The target was N-acetylmuramoyl-L-alanine amidase.

Target sequence: MNREIDTLIIHTAATKATADIGAVDIDKWHRARGWLGCGYHFVIRRNGTIESDELGHRCRPLAQAGAHVGDCGPGWNKRSIGICLAGGIDANGKAENNYTPEQWKSLEEVVLSLLERFPSIKTIGGHRDLIRKTGAPPKDCPCFNVKDWFEKEVKPKYPEAAYIQAVKYI

Starting minibinder: MEREVERALREFLRRYGFSEEDFLRELSEQARRAVLRRIRRVLLRNAASPSSPEALRGRLFFVLIAFAGPPARERLRRASERLQ

Predicted complex (target, then binder):
């Protein structure tokens, strides 16, 4: 890894629960904005399929800075990994925690894998947490409380894993 | 369940061109136990509530790649592309 990563940032695709989207769709949308393709390193589809460059999908390679937190100021794309969950809005376009059981399983595995693989990663949060920290324009992304999720649903399962227990929040 | 986990690990690694010995050779005893514990958790969840083959495969891949050294990681990555 040529860049030093210290933070995981979780995002929503801001799509309805009925929209079956993945990295190919996000890649198209981001290229239409003039970007190099999908700005996230990981995309988790509604059925729990994990999409990444390492698995051959159209996601940002881990060696490259993403394009997922440019709104939060310079440097944040370089120092972070972006993980995107398909979903996050209701039928009226309002923020909604509507992720599937399969997505929660996969999100846990991706986050734990990255924490183990990259010891420099000490901090996790949602896009909205970084927005609050940096004063960027407000968003509800990822439409749930990352600290609450990790503290209540993840940490209790791994009491012996110091690197999991030591995780801090944005 | 431990024998089942070890068999599943061996079979999964073989798909990526590894023996269990090759993959585990560089791991500390603690890391080895952690890999098996993580695989066990994934397999138990799947037995209780089956996931699609692709979702299960992805989760197992990310357990393995978390502990792999750089040569093994590159082999896992290349093999995964061929399986697409």
């Amino acid at each position: 890894m040529n860049r030093e990563i210290d933070t995981l940032i979780i995002h929503t695709a801001a799509t309805k629960a009925t929209a079956d989207i993945g990295a190919v769709d996000i890649d198209k949308w981001h290229r239409a904005r003039g970007w190099l393709g999908c700005g996230y390193h990981f995309v988790i589809r509604r059925n729990g399929t994990i999409e990444s460059d390492e698995l051959g999908h159209r996601c940002r390679p881990l060696a490259q800075a993403g394009a997922h937190v440019g709104d939060c100021g310079p440097g944040w794309n370089k120092r972070s990994i972006g993980i995107c969950l398909a979903g996050g809005i209701d039928a009226n376009g309002k923020a909604e925690n509507n992720y599937t059981p399969e997505q929660w399983k996969s999100l846990e595995e991706v986050v734990l894998s990255l924490l183990e693989r990259f010891p420099s990663i000490k901090t996790i949060g949602g896009h909205r947490d970084l927005i609050r920290k940096t004063g960027a324009p407000p968003k509800d992304c990822p439409c749930f409380n990352v600290k609450d999720w990790f503290e209540k649903e993840v940490k209790p399962k791994y009491p012996e894993a110091a690197y999991i227990q030591a995780v801090k929040y944005i | 369940m431990e024998r089942e986990v070890e068999r599943a690990l061996r079979e999964f690694l073989r798909r990526y061109g590894f023996s269990e010995e090759d993959f585990l050779r560089e791991l500390s005893e603690q890391a080895r136990r952690a890999v098996l514990r993580r695989i066990r958790r994934v397999l138990l969840r799947n037995a209780a509530s089956p996931s699609s083959p692709e979702a299960l495969r992805g989760r197992l891949f990310f357990v393995l790649i978390a502990f792999a050294g750089p040569p093994a990681r590159e082999r896992l990555r290349r093999a995964s592309e061929r399986l697409q």

Every structure and every judgment of binding here came from a prediction, not a measurement.

## Mutant 1

The binder first received F61->G and I65->V in helix 4. F61 had rested on target L55, while I65 only grazed the target. The mutant ranked worse than the starting design, which remained the reference. The pose shifted, and although V65 met target E54 and L55, G61 hardly reached L55. Valine probably could not make up for the missing ring.

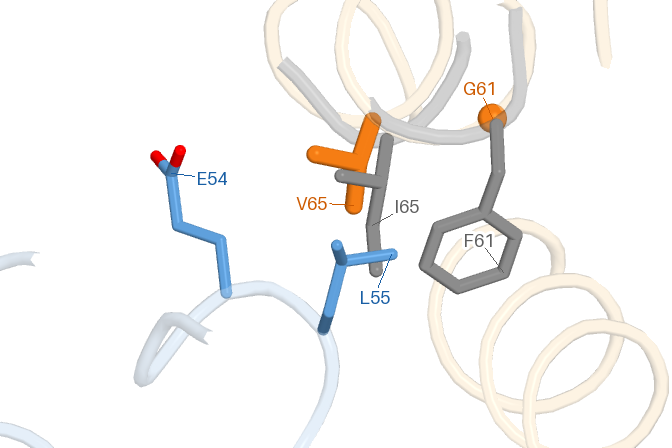
F61->G and I65->V near target E54 and L55, with the old binder laid onto the new pose, old side chains gray, new ones orange and target residues blue. Only one of the repeated predictions is pictured each time, with dashes for its possible hydrogen bonds; the text follows the consensus of the predictions, so the two can differ.

## Mutant 2

S49->L, F62->H and R77->K came together. Loop residue S49 had hydrogen-bonded through its backbone to target K105, F62 in helix 4 had nestled against target F42, I50, L55 and S113, and R77 in helix 5 had leaned on target E54. The modelled interface deteriorated. L49 kept the backbone bond and K77 gained a salt bridge to target E54, but H62 lost L55. Polar histidine may have suited this largely hydrophobic patch poorly.

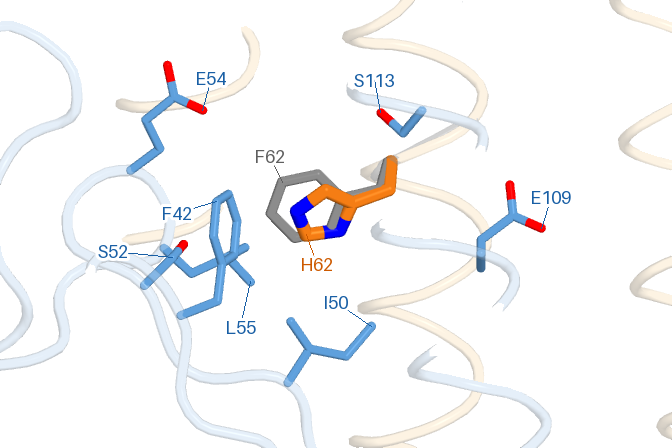
F62->H among target F42, I50, L55 and S113.

## Mutant 3

F62->Y and I65->Y altered the ring on that patch and its loosely engaged neighbour. The pair was predicted to be harmless but no better, so the reference stayed. Y62 preserved the packing and hydrogen-bonded to target S52 and E54, while Y65 lay against target E54 and R117. The new bonds may only have repaid the cost of shedding water.

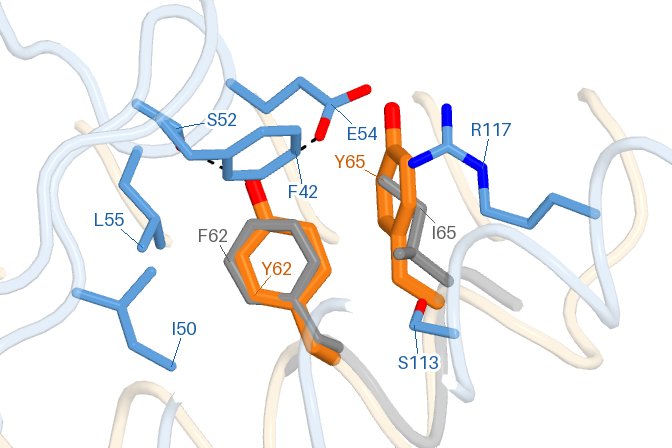
F62->Y and I65->Y with target F42, I50, S52, E54 and R117.

## Mutant 4

Next came R38->F, E54->S and F61->W. In helix 3, R38 had formed a salt bridge with target E109 and touched L112. The binder's own E54 had lain on target T49, and F61 on target L55. The set was predicted to destabilize the complex greatly. F38 covered target L112, S113 and E116, but S54 had no stable partner and W61 scarcely met L55. Lost packing along helix 4 was a plausible cause.

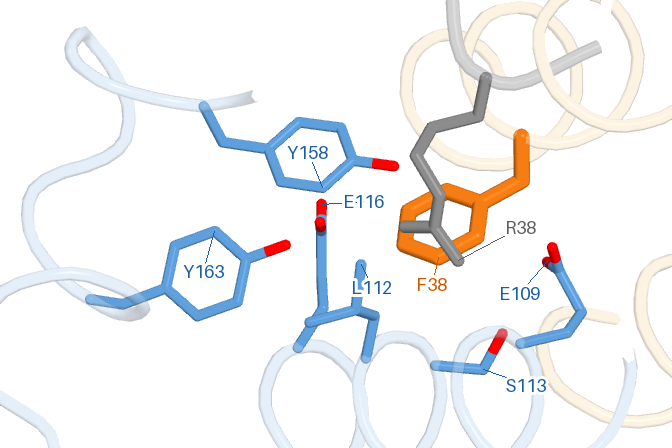
R38->F beside target E109, L112, S113 and E116.

## Mutant 5

This mutant combined R45->W, F62->N and R73->D. R45 in helix 3 had paired with target E108, F62 had occupied the hydrophobic patch, and R73 in helix 5 had sat near the like-charged target R117. It ranked far worse. W45 touched E108 without a salt bridge, N62 kept only its backbone bond to target S113, and D73 found no lasting contact. Losing both a charge pair and aromatic packing likely outweighed any relief from repulsion.

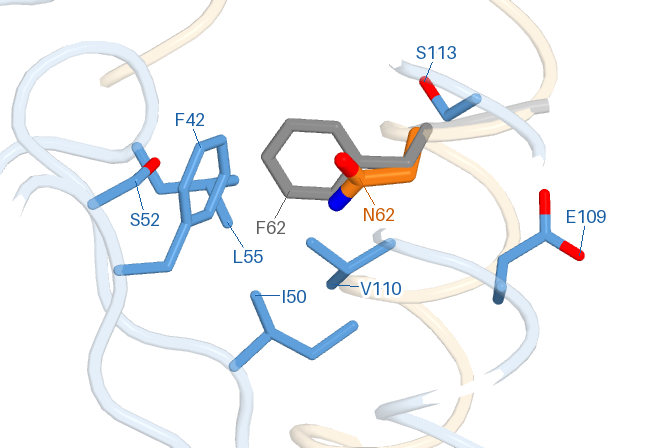
F62->N facing target F42, I50, L55 and S113.

## Mutant 6

G58->E and F61->M changed helix 4, where G58 had skimmed target I50 and F61 had covered target L55. They were expected to hurt badly. E58 only brushed target T49 and I50, M61 made little contact with L55, and binder E54 and A55 lost their packing. Again, a replacement for F61 had failed to hold L55, and an unpaired charge at 58 may have added to the cost.

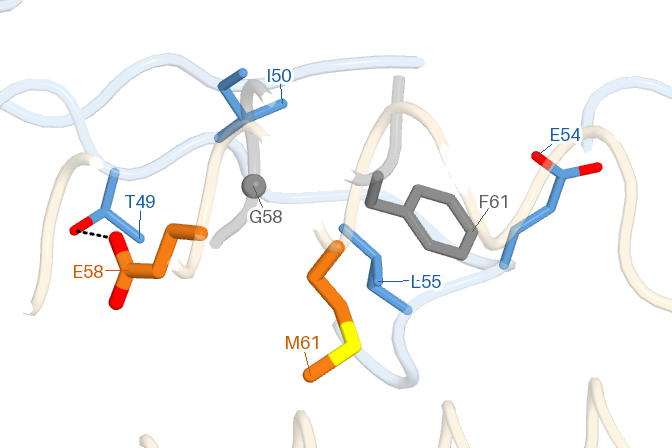
F61->M and G58->E near target T49, I50, E54 and L55.

## Mutant 7

R38->F returned, now with I65->S. R38 had contacted target E109 and L112, whereas I65 had only skirted target E54, S113 and R117. The modelled interface improved, and this mutant became the reference.

F38 spread across target L112, S113 and E116, and S65 touched target L55. Binder R41 took over the salt bridge to target E109, while binder R37 gained one to target E116. The ring plausibly supplied broader packing while nearby arginines satisfied the acids, though neither mutation was tested alone. F38 had made the same contacts in mutant 4, suggesting that its companions caused the trouble there.

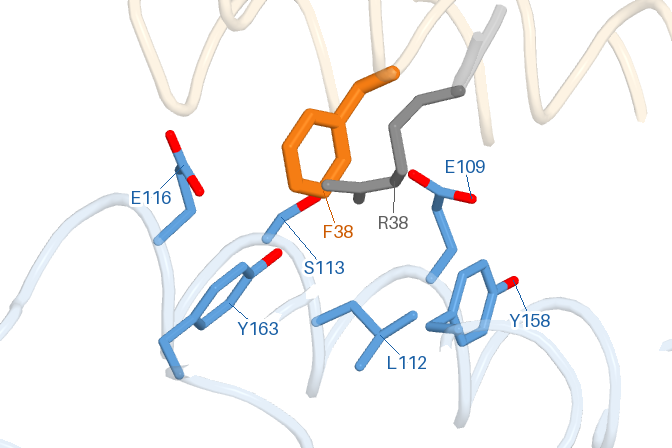
R38->F against target E109, L112, S113 and E116.

## Mutant 8

A55->G and A66->S modified helix 4 of the new reference. A55 had lightly touched target N47 and E102, and A66 had made a backbone hydrogen bond to target R117. The pair was predicted to be harmful. G55 remained marginal and S66 kept the bond, so the contacts explained little. Both replacements favor helices less than alanine does, which may have mattered.

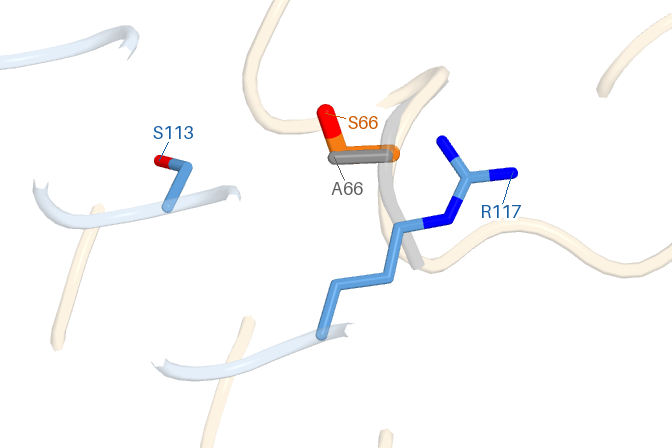
A66->S near target S113 and R117.

## Mutant 9

A55->I, G58->N and P71->R changed sparsely engaged positions. A55 had grazed target N47 and E102, G58 had grazed target I50, and P71 in helix 5 had no regular partner. The mutant ranked better and became the reference, carrying all three mutations forward.

I55 settled on target N47, G48 and T49. N58 lay against target T49 and I50 and hydrogen-bonded to the I50 backbone, a good use of an amide beside a strand. R71 made no consistent contact, so the gain probably arose at 55, 58 or both.

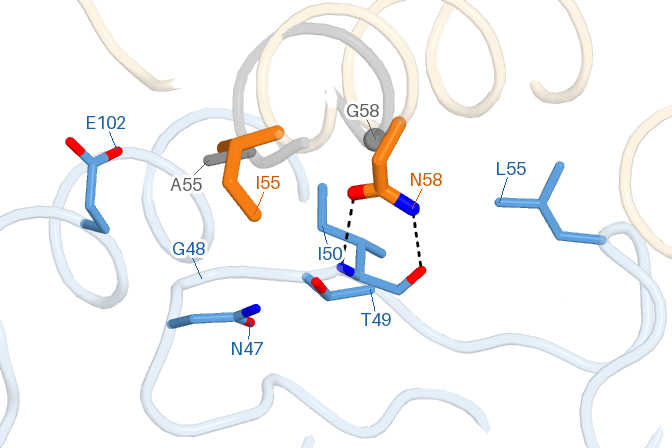
A55->I and G58->N along target N47, G48, T49 and I50.

## Mutant 10

R59->K was paired with A66->Y. From helix 4, R59 had engaged both the charge and the backbone of target E102, lain against K105 and hydrogen-bonded to S106. A66 had its backbone bond to target R117. The modelled interface deteriorated sharply. K59 merely touched target E109, while Y66 met target S113 and R117. Lysine apparently could not reproduce the network of arginine's branched head, although tyrosine's bulk may also have contributed.

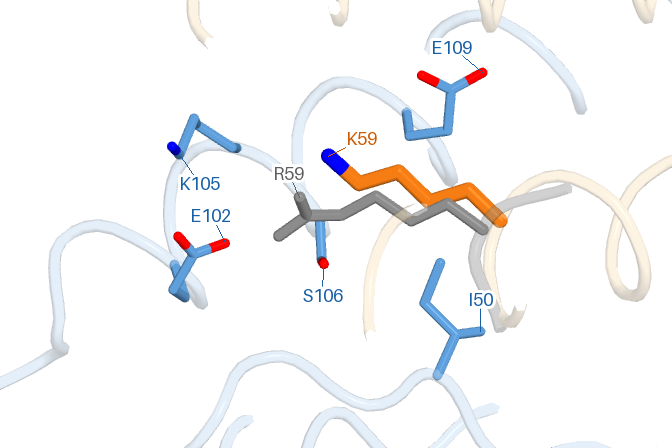
R59->K among target E102, K105, S106 and E109.

## Mutant 11

A66->M and E81->R replaced the alanine bonded to target R117 and a helix 5 glutamate resting on target G56. The ranking hardly moved, and the reference was kept. M66 traded the backbone bond for packing against target F42, E54 and R117, and R81 still touched G56. Binder F67 lost target S113, so gains and losses may have cancelled.

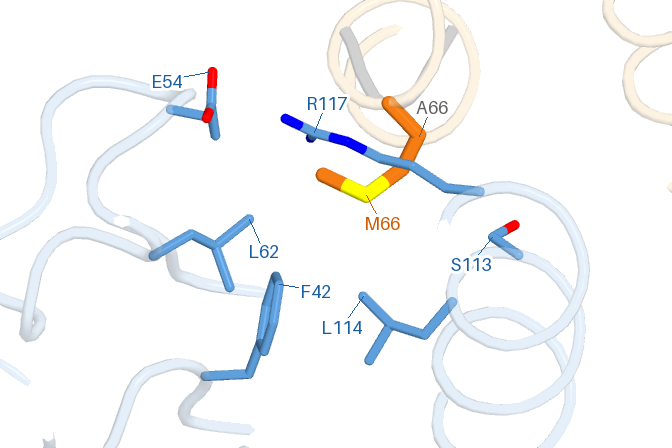
A66->M with target F42, E54, S113 and R117.

## Mutant 12

V42->I and S80->A followed. V42 in helix 3 had touched target E109, while S80 in helix 5 had rested on target L55 and hydrogen-bonded to its backbone. These mutations were predicted to be neutral and were not retained. Both new residues preserved the packing. A80 gave up the hydrogen bond, which suggested that this bond contributed little.

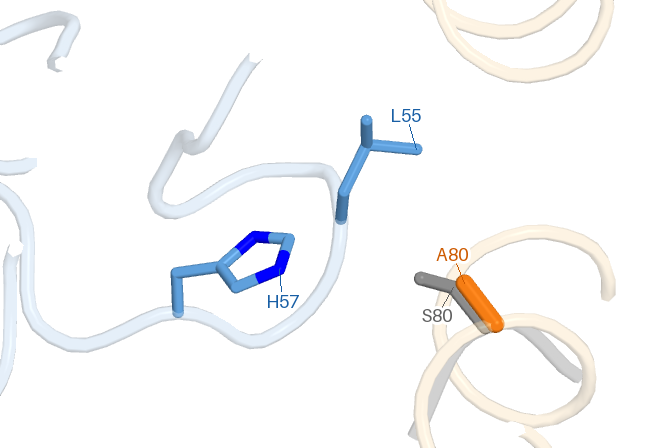
S80->A beside target L55 and H57.

## Mutant 13

R37->K and I55->Y changed the helix 3 arginine paired with target E116 and the isoleucine lying on target N47, G48 and T49. Together they were expected to hurt. K37 preserved the salt bridge. Y55 hydrogen-bonded to target N47 and reached E102 but left G48 and T49, so a compact branched side chain seemed to fit that strand better than a long ring.

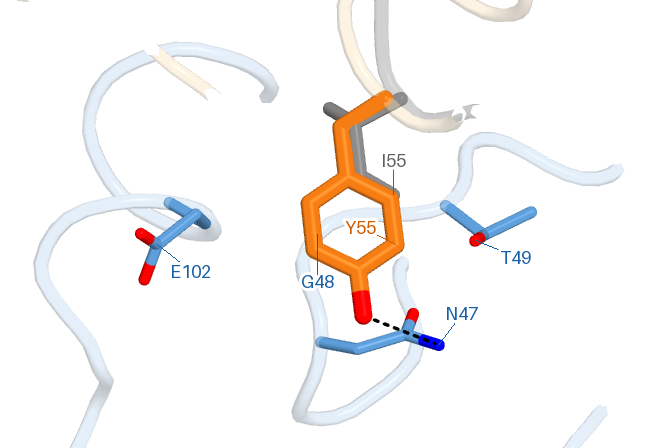
I55->Y near target N47, G48, T49 and E102.

## Mutant 14

R45->Y accompanied A66->Y. R45 had a salt bridge to target E108 and a hydrogen bond to Y158, and A66 had its backbone bond to target R117. The result ranked far worse. Y45 exchanged both interactions for contacts with target K105 and K157. Y66 reached target F42, L62, S113 and L114, while binder A34, F38 and F67 each lost some packing. The missing charge pair, crowding at 66, or both could have been responsible.

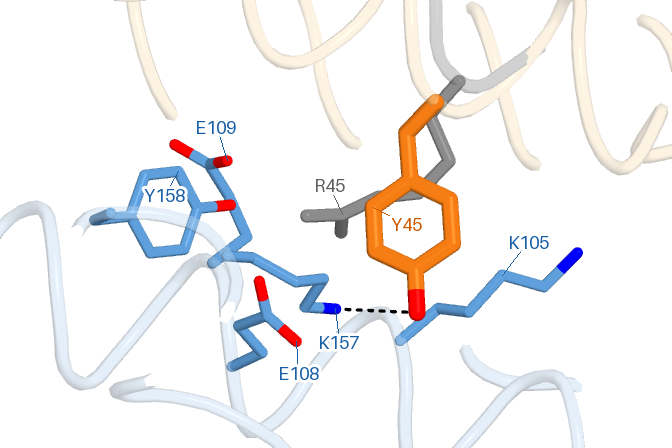
R45->Y among target K105, E108, K157 and Y158.

## Mutant 15

F38->W, R59->K and R77->V spanned three helices. F38 had covered target L112, S113 and E116, R59 had held target E102 and S106, and R77 had lain along target E54, L55 and G56. The combination was predicted to be very harmful. W38 left L112 and reached target R117, V77 lost target E54, and K59 sat near the positive target K105 without the old bonds. That repeated loss pointed to position 59, without isolating it.

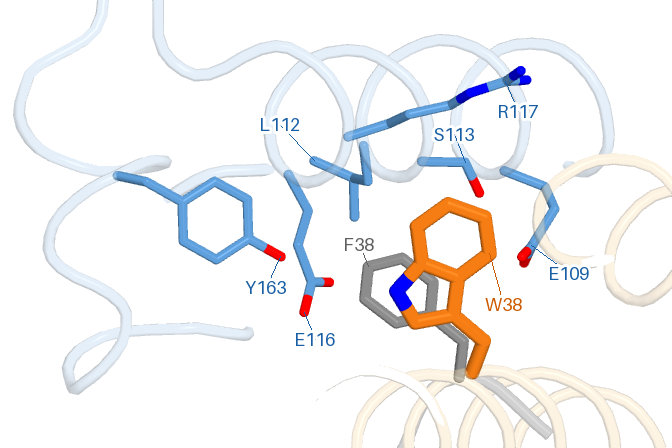
F38->W beside target L112, S113, E116 and R117.

## Mutant 16

F62->W came with E81->S. In the reference, F62 contacted target F42, I50, E109, V110 and S113, and E81 touched target G56. The modelled interface neither improved nor deteriorated appreciably, and the reference stood. W62 retained target F42, I50 and S113 and reached L114, while S81 nearly lost contact. The patch seemed to accept a larger aromatic ring without rewarding it.

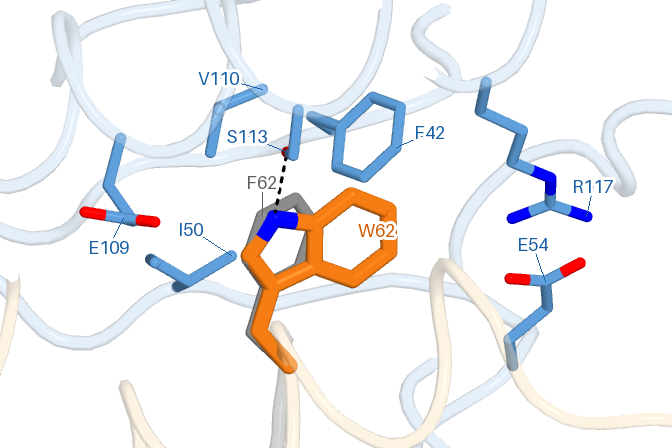
F62->W among target F42, I50, V110 and S113.

## Mutant 17

R45->W, N58->F and A66->D replaced residues that had made polar contacts: R45 with target E108 and Y158, N58 with the target I50 backbone, and A66 with target R117. They were predicted to destabilize the complex severely. W45 only brushed target K157 and Y158, and F58 kept just target T49. D66 gained a salt bridge to R117 but lay near the negative target E54. The rings probably offered too little packing to replace the lost bonds.

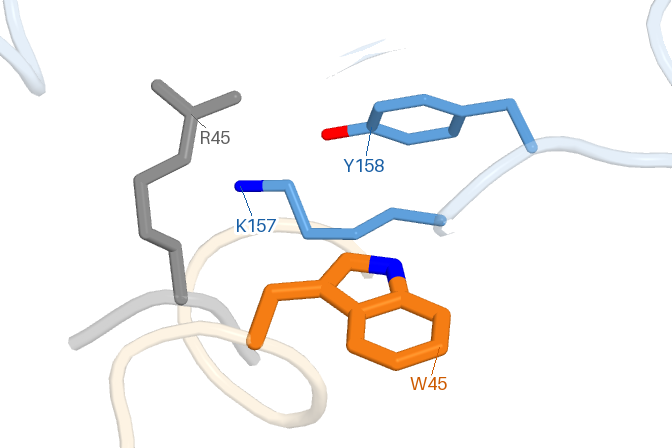
R45->W near target K157 and Y158, with the old binder laid onto the new pose.

## Mutant 18

F38->R and N58->G restored two starting residues. F38 had lain across target L112, S113 and E116, and N58 against target T49 and I50. This was expected to hurt considerably. R38 formed a salt bridge with E116 but lacked the ring's other contacts, and G58 had no steady partner. The result supported the value of F38, N58 or both, without separating them.

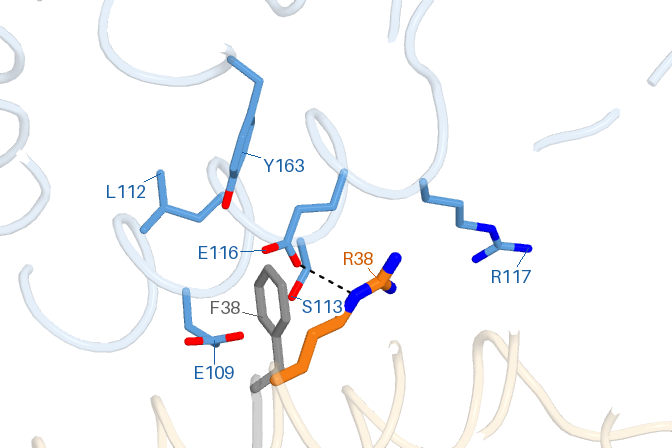
F38->R facing target E109, L112, S113 and E116.

## The final design and what the predictions favored

Mutant 9 was the best design overall. It carried R38->F, A55->I, G58->N, I65->S and P71->R, ranked better than the start, and had a confidently predicted interface.

Final sequence: MEREVERALREFLRRYGFSEEDFLRELSEQARRAVLRFIRRVLLRNAASPSSPEILRNRLFFVLSAFAGPRARERLRRASERLQ

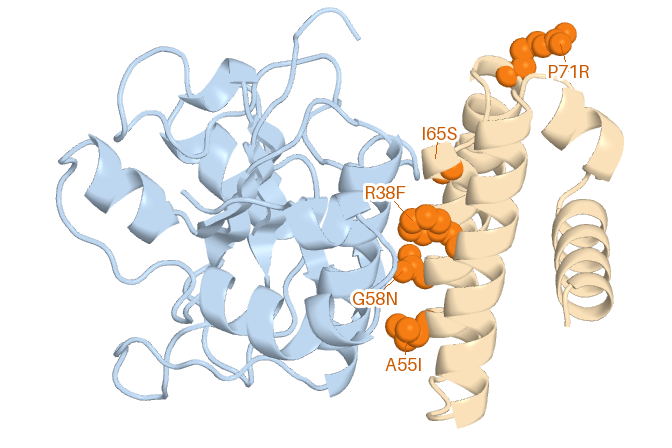
The final complex, with the target pale blue, the binder pale orange and side chains that differ from the start shown as orange spheres.

Because mutations always came in groups, the preferences at individual positions were inferences. The predictions favored an aromatic residue at binder position 62 against target F42, I50 and S113, with phenylalanine, tyrosine and tryptophan all tolerated. They also favored phenylalanine at 38 across the target helix bearing L112 and E116. Along the target stretch from N47 to I50, the preferred pairing was a branched isoleucine at binder position 55 and an asparagine at 58 that could bond to the backbone.

Around this packing, the favored design met the target's acids with arginines: binder R59 with target E102, R45 with E108, R41 with E109 and R37 with E116. Binder positions 42, 80 and 81 appeared more forgiving, and methionine was tolerated at 66.

The binder changes to avoid, as the predictions had it, were histidine or asparagine at 62, lysine at 59, aromatic rings at 45, 55, 58 or 66, and replacing F61 with glycine, methionine or tryptophan. New contacts seldom improved the ranking when they came at the expense of the aromatic packing or the bonds made by R45 and R59.